# Redesigning a minibinder for a Cellulomonas DUF86 protein

The target is a DUF86 domain-containing protein from Cellulomonas.

Target sequence: MTRTPVHHVEDALEHLGVVRSHLDHVPTQAGLALDAVCMRLSAAIESIGRLPGPMRDAVCSGKWDRARGLRNRLVHGYESVEPAEVLRALERELDPLERGLHDAATPS

Starting binder: SEARKARVKEIRIALVLGVLRARFLMRAPDANSPENQAKLRETQEALRALLAALEATKGPEEQEDFEFFKEVVAKYQ

Backbone model:
């Protein structure tokens, strides 16, 4: 049974859902909020990385190396991550990844 | 100064969070609901205020970041 790949897609989408929740409840310490967002974004990308190669490549539109690079940048911790650099990477990479995850979760 | 640089970083972090919030609100299945539209308007207003704060607080070394945030925030107005 190959339910494990579906669980990885679901885990990635769940992490993105938590990002949305964090953004709805911005705390008084914006730095902590950004750290939590970065942590969950990296966890979502890690879940994509656990997919079988063909499925991972489909989710990433063949650009897994770029997603992995983003994940590596995010895990350096909030002290080493410049806010503008995070946003630049997310502006480029997040929409395609999110679309690929939704396509993989609902293939019809 | 150290205080100014800390304040600039705080404003930039808030800008990132606000842009992401606007992005997720605009892409939600219920993006057109009155509740989500109100949240989006509040977020857009906050982003404009944060840009004004950044413009007032930044030094020359942050000018490129300011132009970037200005460009990105415009996409979510």

All structures and changes in binding described here are computed predictions, with no measurement to confirm them.

## Round 1: Position 75

Glutamate in place of the binder's Lys75 is predicted to be deleterious, so the starting design remains the parent. The lysine, on helix 3, forms a salt bridge with target Glu91. Glutamate would plausibly repel that partner, but the model cannot place this variant reliably, so its contacts are unknown.

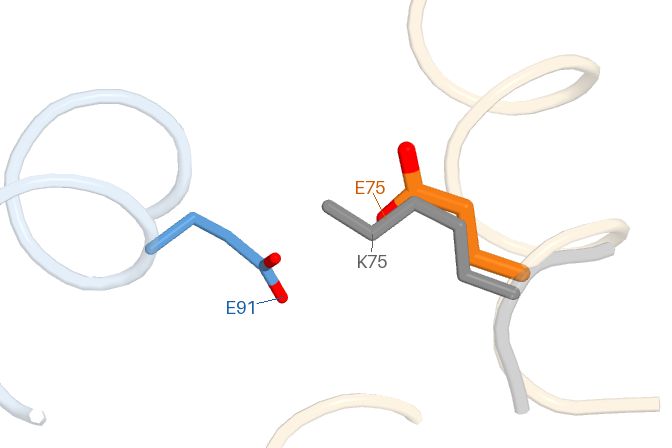
Glutamate (orange) in place of Lys75 (gray), with target Glu91 in blue. Here and below, any dashes link polar atoms that lie close in one sampled model; the description keeps to bonds found in a majority of the models.

## Round 2: Position 12

With glutamine in place of Arg12 on helix 1, the binder comes out far ahead in the prediction and becomes the parent. Glutamine still rests against target Pro83 but gives up the salt bridge to target Glu82. Binder Lys9, Asp65 and Val72 gain contacts with target Pro83, Ala84 and Leu87, respectively, while binder Tyr76 loses a hydrogen bond. The smaller side chain may let the helices settle more favorably.

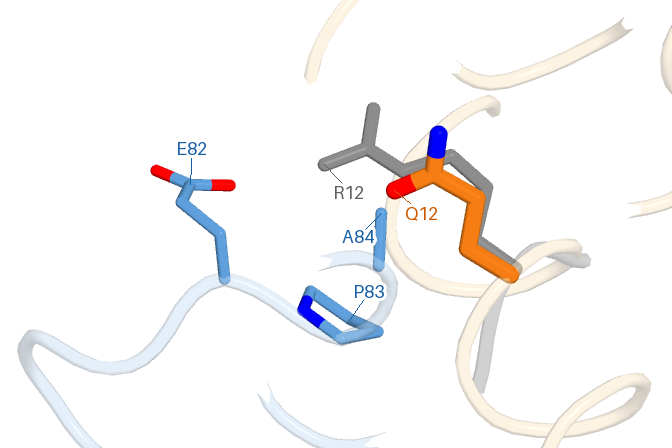
Glutamine in place of Arg12, with target Glu82, Pro83 and Ala84.

## Round 3: Position 69

Tryptophan in place of Phe69 on binder helix 3 scores far below the parent. Both rings lie against target Ala84 and Leu87, so the local contacts do not explain the drop. The extra bulk may nudge the whole binder, whose Arg21 loses a hydrogen bond to the backbone of target Leu23.

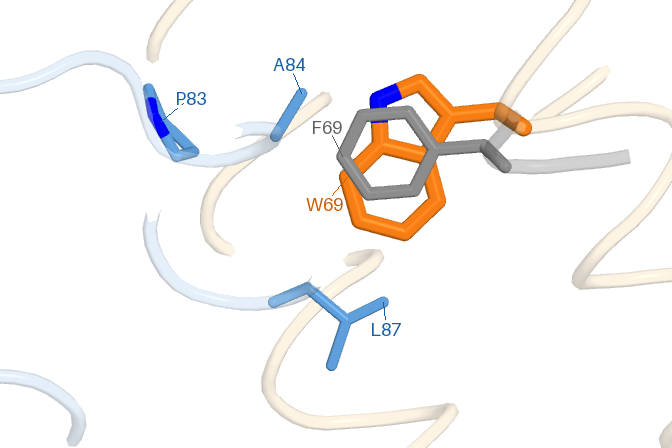
Tryptophan in place of Phe69, with target Pro83, Ala84 and Leu87.

## Round 4: Position 68

Glycine in place of Phe68 makes the design less likely to bind, by the model. The phenylalanine covers target Leu87 and Arg88, whereas glycine makes no lasting contact. Lost packing is the likely cost, and glycine's flexibility may also weaken helix 3.

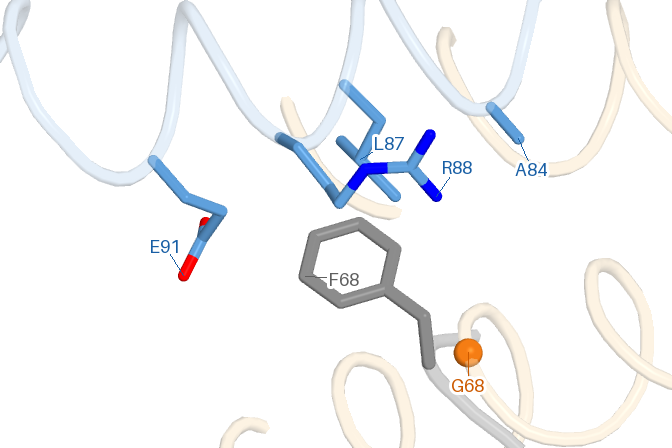
Glycine in place of Phe68, with target Leu87 and Arg88.

## Round 5: Positions 17, 23, 68 and 69

The binder takes phenylalanine in place of Leu17, valine in place of Arg23, glutamate in place of Phe68 and methionine in place of Phe69. It comes out far behind in the prediction.

Valine loses the arginine's salt bridges to target Asp95 and Glu98, and glutamate pairs with target Arg88 but leaves target Leu87. The new phenylalanine reaches target Leu23 and Pro27, while methionine keeps its predecessor's partners. The losses may outweigh the gains, though no single replacement can be blamed.

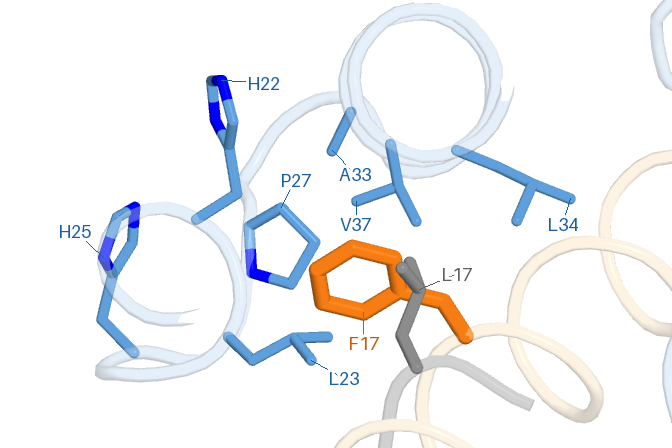
Phenylalanine in place of Leu17, with target Leu23, Pro27, Ala33 and Leu34.

## Round 6: Positions 53 and 76

Glutamate in place of Ala53 and arginine in place of Tyr76 are together predicted to be beneficial, and both carry forward. Binder position 53, on helix 2, has no stable target contact either way. At position 76, tyrosine only grazes target Glu91, but arginine forms a salt bridge with it, taking over from binder Lys75. Binder Phe24 also gains contact with target Leu94. The new charge pair is a plausible explanation, although it is not tested alone.

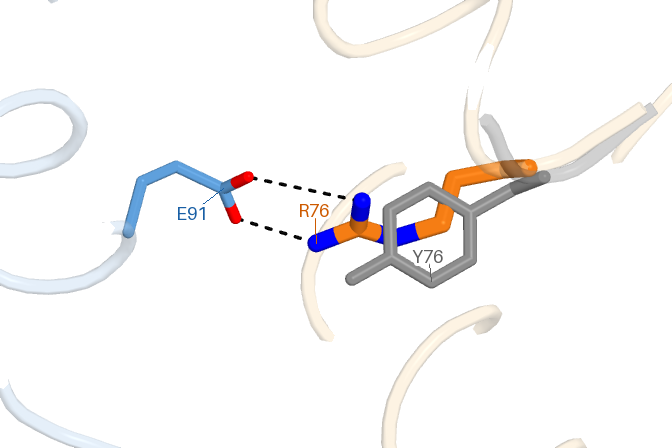
Arginine in place of Tyr76, with target Glu91.

## Round 7: Positions 9, 14, 42 and 46

A binder with histidine in place of Lys9 and glutamine in place of each of Ala14, Glu42 and Ala46 scores above the parent and succeeds it. Histidine keeps the contact with target Pro83 and adds Val81 in a target loop. Binder Gln14 just brushes target Ala30, and the two glutamines on helix 2 make no lasting target contact. Binder Leu20 also picks up target Leu87. Broader packing may help, but the credit belongs to the set.

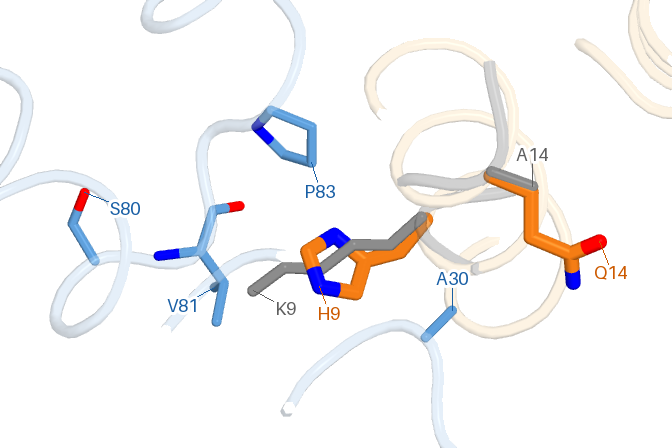
Histidine in place of Lys9 and glutamine in place of Ala14, with target Ala30, Val81 and Pro83.

## Round 8: Positions 12, 17, 20 and 72

This round puts lysine in place of Gln12, glutamate in place of Leu17, tyrosine in place of Leu20 and isoleucine in place of Val72. The design is far less likely to bind, by the model.

The binder shifts on the target. Its position 17 leaves target Ala30, Ala33 and Leu34 for Gly31 and Leu32, suggesting that a charge suits the original nonpolar patch poorly. The other replacements keep their contacts, and tyrosine adds a hydrogen bond to target Glu91, but binder Arg23 ends up near the similarly charged target Arg20.

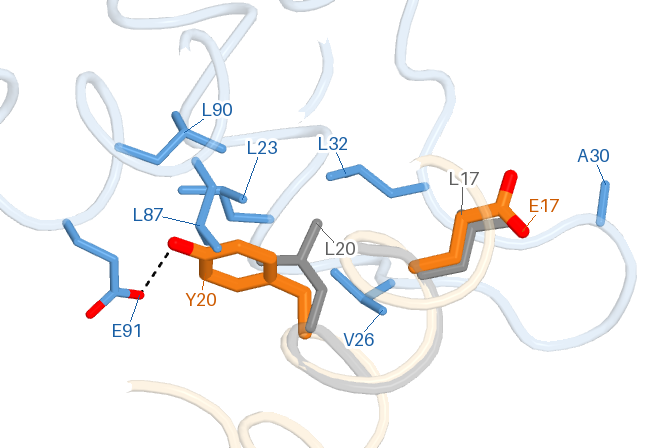
Tyrosine in place of Leu20 and glutamate in place of Leu17, with the old binder overlaid on the new pose beside target Leu23, Leu32, Leu87 and Glu91.

## Round 9: Positions 9, 21, 73 and 76

Lysine in place of both His9 and Arg21, isoleucine in place of Val73 and tyrosine in place of Arg76 are predicted to be strongly deleterious as a group. Binder position 21 loses its hydrogen bond to the backbone of target Leu23, and position 76 hands the salt bridge with target Glu91 back to binder Lys75. Position 9 keeps its partners, and position 73 still has none. The lost polar contacts, including one between binder Lys39 and target Asp24, may share the blame.

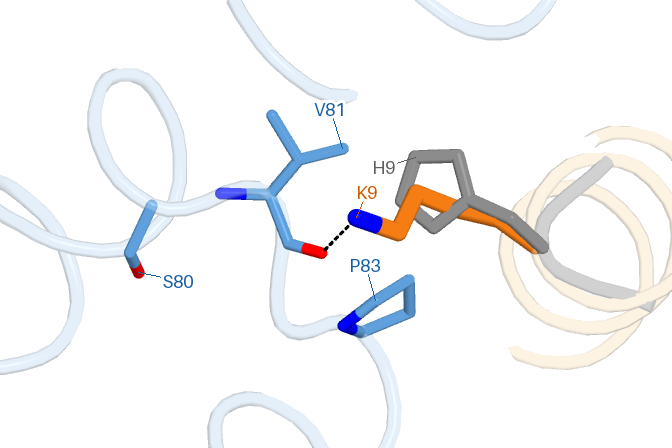
Lysine in place of His9, with target Ser80, Val81 and Pro83.

## Round 10: Position 23

Histidine in place of the binder's Arg23 is predicted to be neutral, and the parent stays. The salt bridges to target Asp95 and Glu98 disappear, but histidine still touches target Leu94 and forms a hydrogen bond with that same Glu98. Packing plus a polar contact can apparently stand in for the charge.

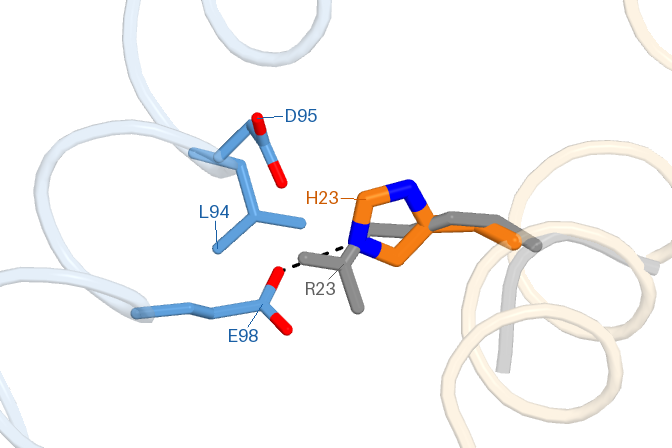
Histidine in place of Arg23, with target Leu94, Asp95 and Glu98.

## Round 11: Positions 13, 19, 21 and 27

Binder helix 1 receives histidine in place of Ile13, isoleucine in place of Val19, aspartate in place of Arg21 and leucine in place of Arg27. The result scores far below the parent.

The first two replacements keep their partners. Aspartate loses the backbone hydrogen bond to target Leu23 and brings a negative charge near target Asp24, while leucine cannot keep the salt bridges to target Asp95 and Glu98. A poorer charge match probably contributes.

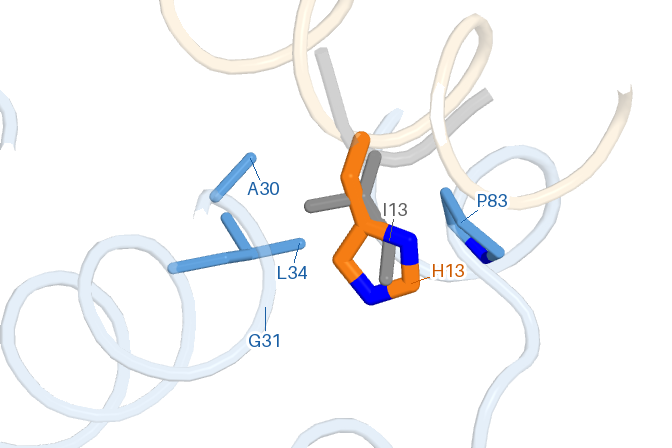
Histidine in place of Ile13, with target Ala30, Gly31, Leu34 and Pro83.

## Round 12: Positions 24 and 68

With glutamate in place of Phe24 and tyrosine in place of Phe68, the binder falls far behind in the prediction. Its Phe24 nestles among target Val19, Arg20, Leu23 and Leu94. Glutamate abandons that packing and sits near the negative target Glu98. Tyrosine preserves contact with target Leu87 and Arg88 and adds hydrogen bonds to their backbone, so position 24 is the likelier cause.

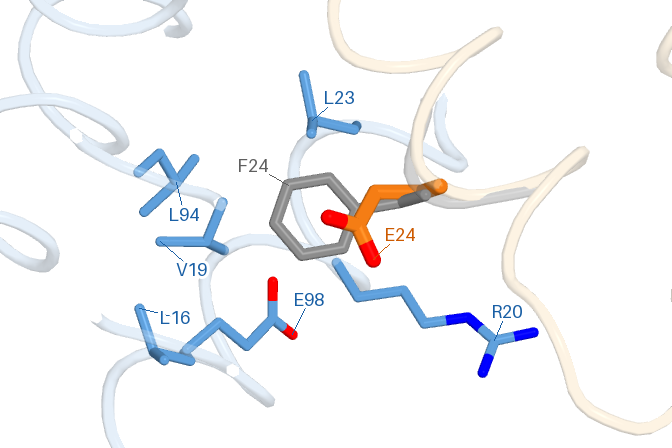
Glutamate in place of Phe24, with target Val19, Arg20, Leu23, Leu94 and Glu98.

## Round 13: Position 72

Isoleucine in place of Val72 on binder helix 3 scores about level with the parent and is not kept. Either side chain leans on target Glu91, and the added carbon finds no new partner. This suggests that the same replacement was not the main problem in round 8.

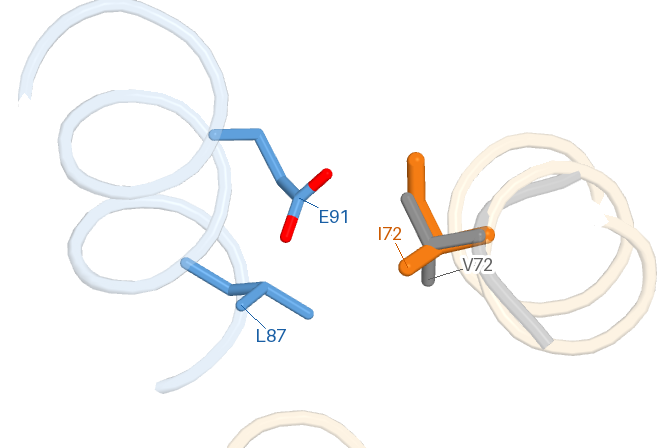
Isoleucine in place of Val72, with target Leu87 and Glu91.

## Round 14: Positions 16, 17, 21 and 23

Here the binder has isoleucine in place of Val16, aspartate in place of Leu17, asparagine in place of Arg21 and tyrosine in place of Arg23. By the model, it is much less likely to bind.

Aspartate forms hydrogen bonds to the backbone of target Gly31, Ala33 and Leu34, but these may not repay the cost of removing a charge from water. Asparagine loses the hydrogen bond to target Leu23. Isoleucine adds contact with target Leu34, and tyrosine trades salt bridges for a hydrogen bond to target Asp95.

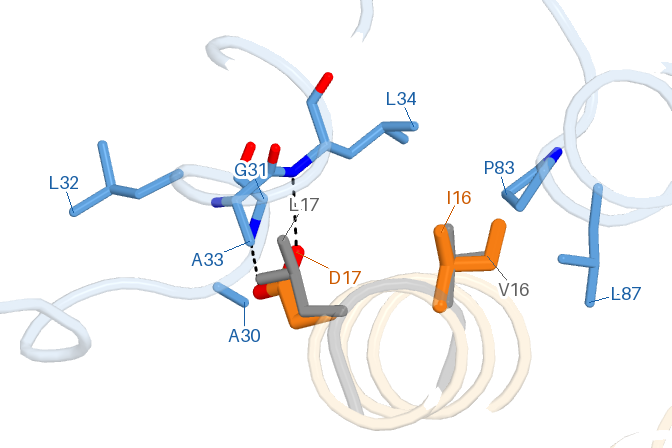
Aspartate in place of Leu17 and isoleucine in place of Val16, with target Gly31, Ala33, Leu34 and Pro83.

## Round 15: Positions 12, 17, 19 and 64

Phenylalanine in place of Gln12, isoleucine in place of Leu17, tyrosine in place of Val19 and lysine in place of Glu64 leave the binder behind in the prediction. Isoleucine exchanges target Ala30 for Leu23, while binder positions 12 and 64 keep their partners. Tyrosine forms a hydrogen bond with target Glu91, whose salt bridge switches from binder Arg76 to Lys75. Competition for that glutamate is one possible cost.

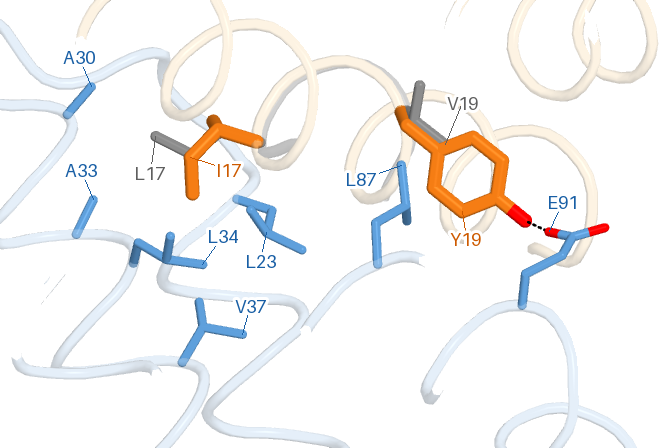
Isoleucine in place of Leu17 and tyrosine in place of Val19, with target Leu23, Leu34, Leu87 and Glu91.

## Round 16: Positions 21, 23, 24 and 39

The binder gets lysine in place of both Arg21 and Phe24, asparagine in place of Arg23 and isoleucine in place of Lys39. The combination is predicted to be highly deleterious. Positions 21, 24 and 39 all disengage, and asparagine turns to target Glu91. Binder Leu20 also loses target Leu23 and Leu87, so the likely cause is a broad loss of contact around target Leu23.

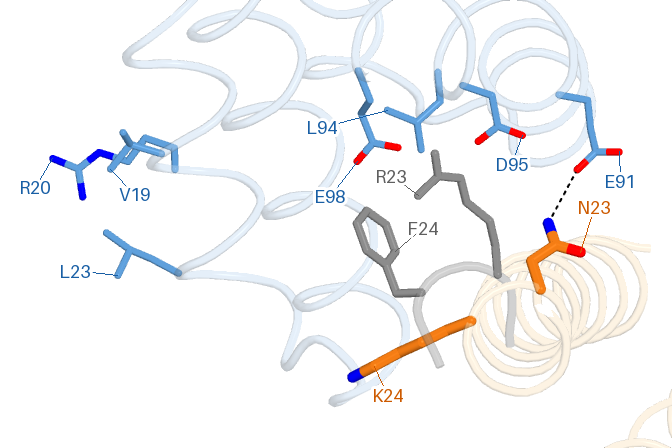
Lysine in place of Phe24 and asparagine in place of Arg23, with target Leu23, Glu91 and Leu94.

## Round 17: Position 9

Alanine in place of the binder's His9 comes out about even in the prediction, leaving the parent unchanged. Alanine loses target Val81 and scarcely reaches target Pro83, while binder Leu17 gains target Leu23. The histidine's packing seems dispensable, which cautions against crediting it for round 7.

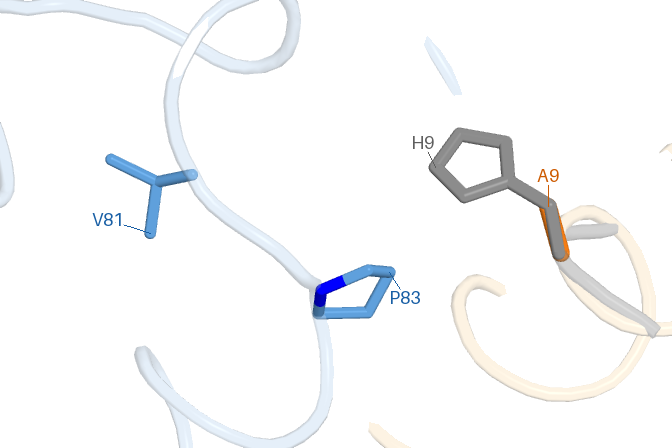
Alanine in place of His9, with target Val81 and Pro83.

## Round 18: Positions 23 and 27

Tyrosine in place of Arg23 and glutamine in place of Arg27 are together predicted to be neutral and are not adopted. Both binder arginines form salt bridges with target Asp95 and Glu98. Tyrosine instead donates a hydrogen bond to the aspartate and glutamine to the glutamate, suggesting that this acidic patch accepts uncharged polar partners too.

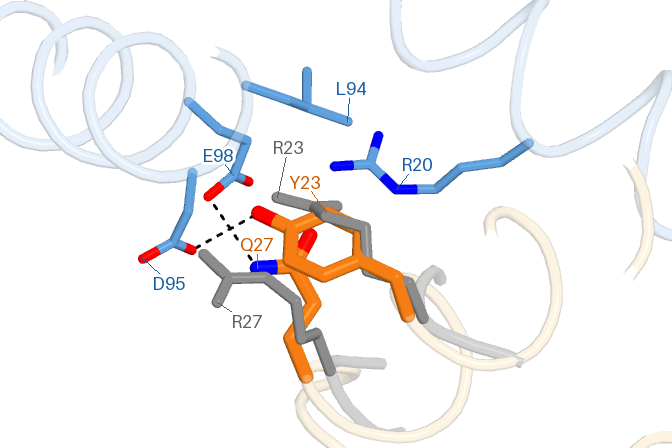
Tyrosine in place of Arg23 and glutamine in place of Arg27, with target Leu94, Asp95 and Glu98.

## What the target wants from a binder

The best design is the parent from round 7, which comes out far ahead of the start in the prediction. It carries Gln12 from round 2, Glu53 and Arg76 from round 6, and His9, Gln14, Gln42 and Gln46 from round 7.

Final binder: SEARKARVHEIQIQLVLGVLRARFLMRAPDANSPENQAKLRQTQEQLRALLAELEATKGPEEQEDFEFFKEVVAKRQ

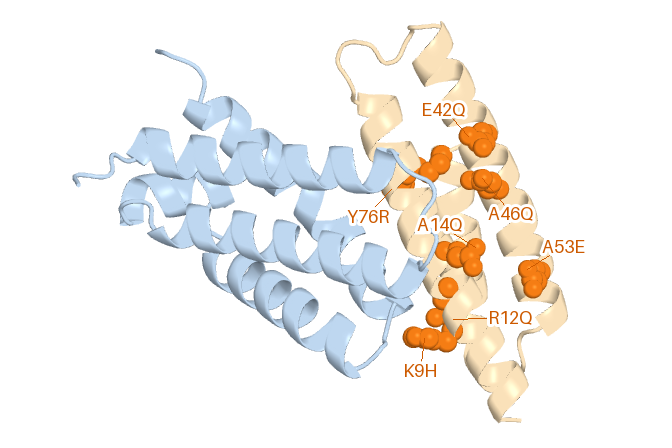
The final complex, with the target in pale blue, the binder in pale orange and side chains that differ from the start as orange spheres.

The predictions favor a nonpolar center. On binder helix 1, Ile13 and Leu17 cover the patch around target Ala30 and Leu34, while binder Val16, Val19, Leu20 and Phe24 span target Leu23, Pro83, Leu87, Leu90 and Leu94. On binder helix 3, Phe68 and Phe69 flank target Leu87, and single replacements argue against glycine at 68 or tryptophan at 69.

Around that center, the predictions favor glutamine over arginine at binder position 12, and positive side chains at 75 and 76 near target Glu91. Arginine at binder position 21 seems worth keeping for its backbone hydrogen bond. Positions 23 and 27 tolerate uncharged hydrogen bond donors, position 9 accepts alanine, and position 72 accepts isoleucine.

The predictions disfavor glutamate at binder position 75. They also point away from acids at 17 or 21 and either charge at 24, although that evidence comes only from combined replacements.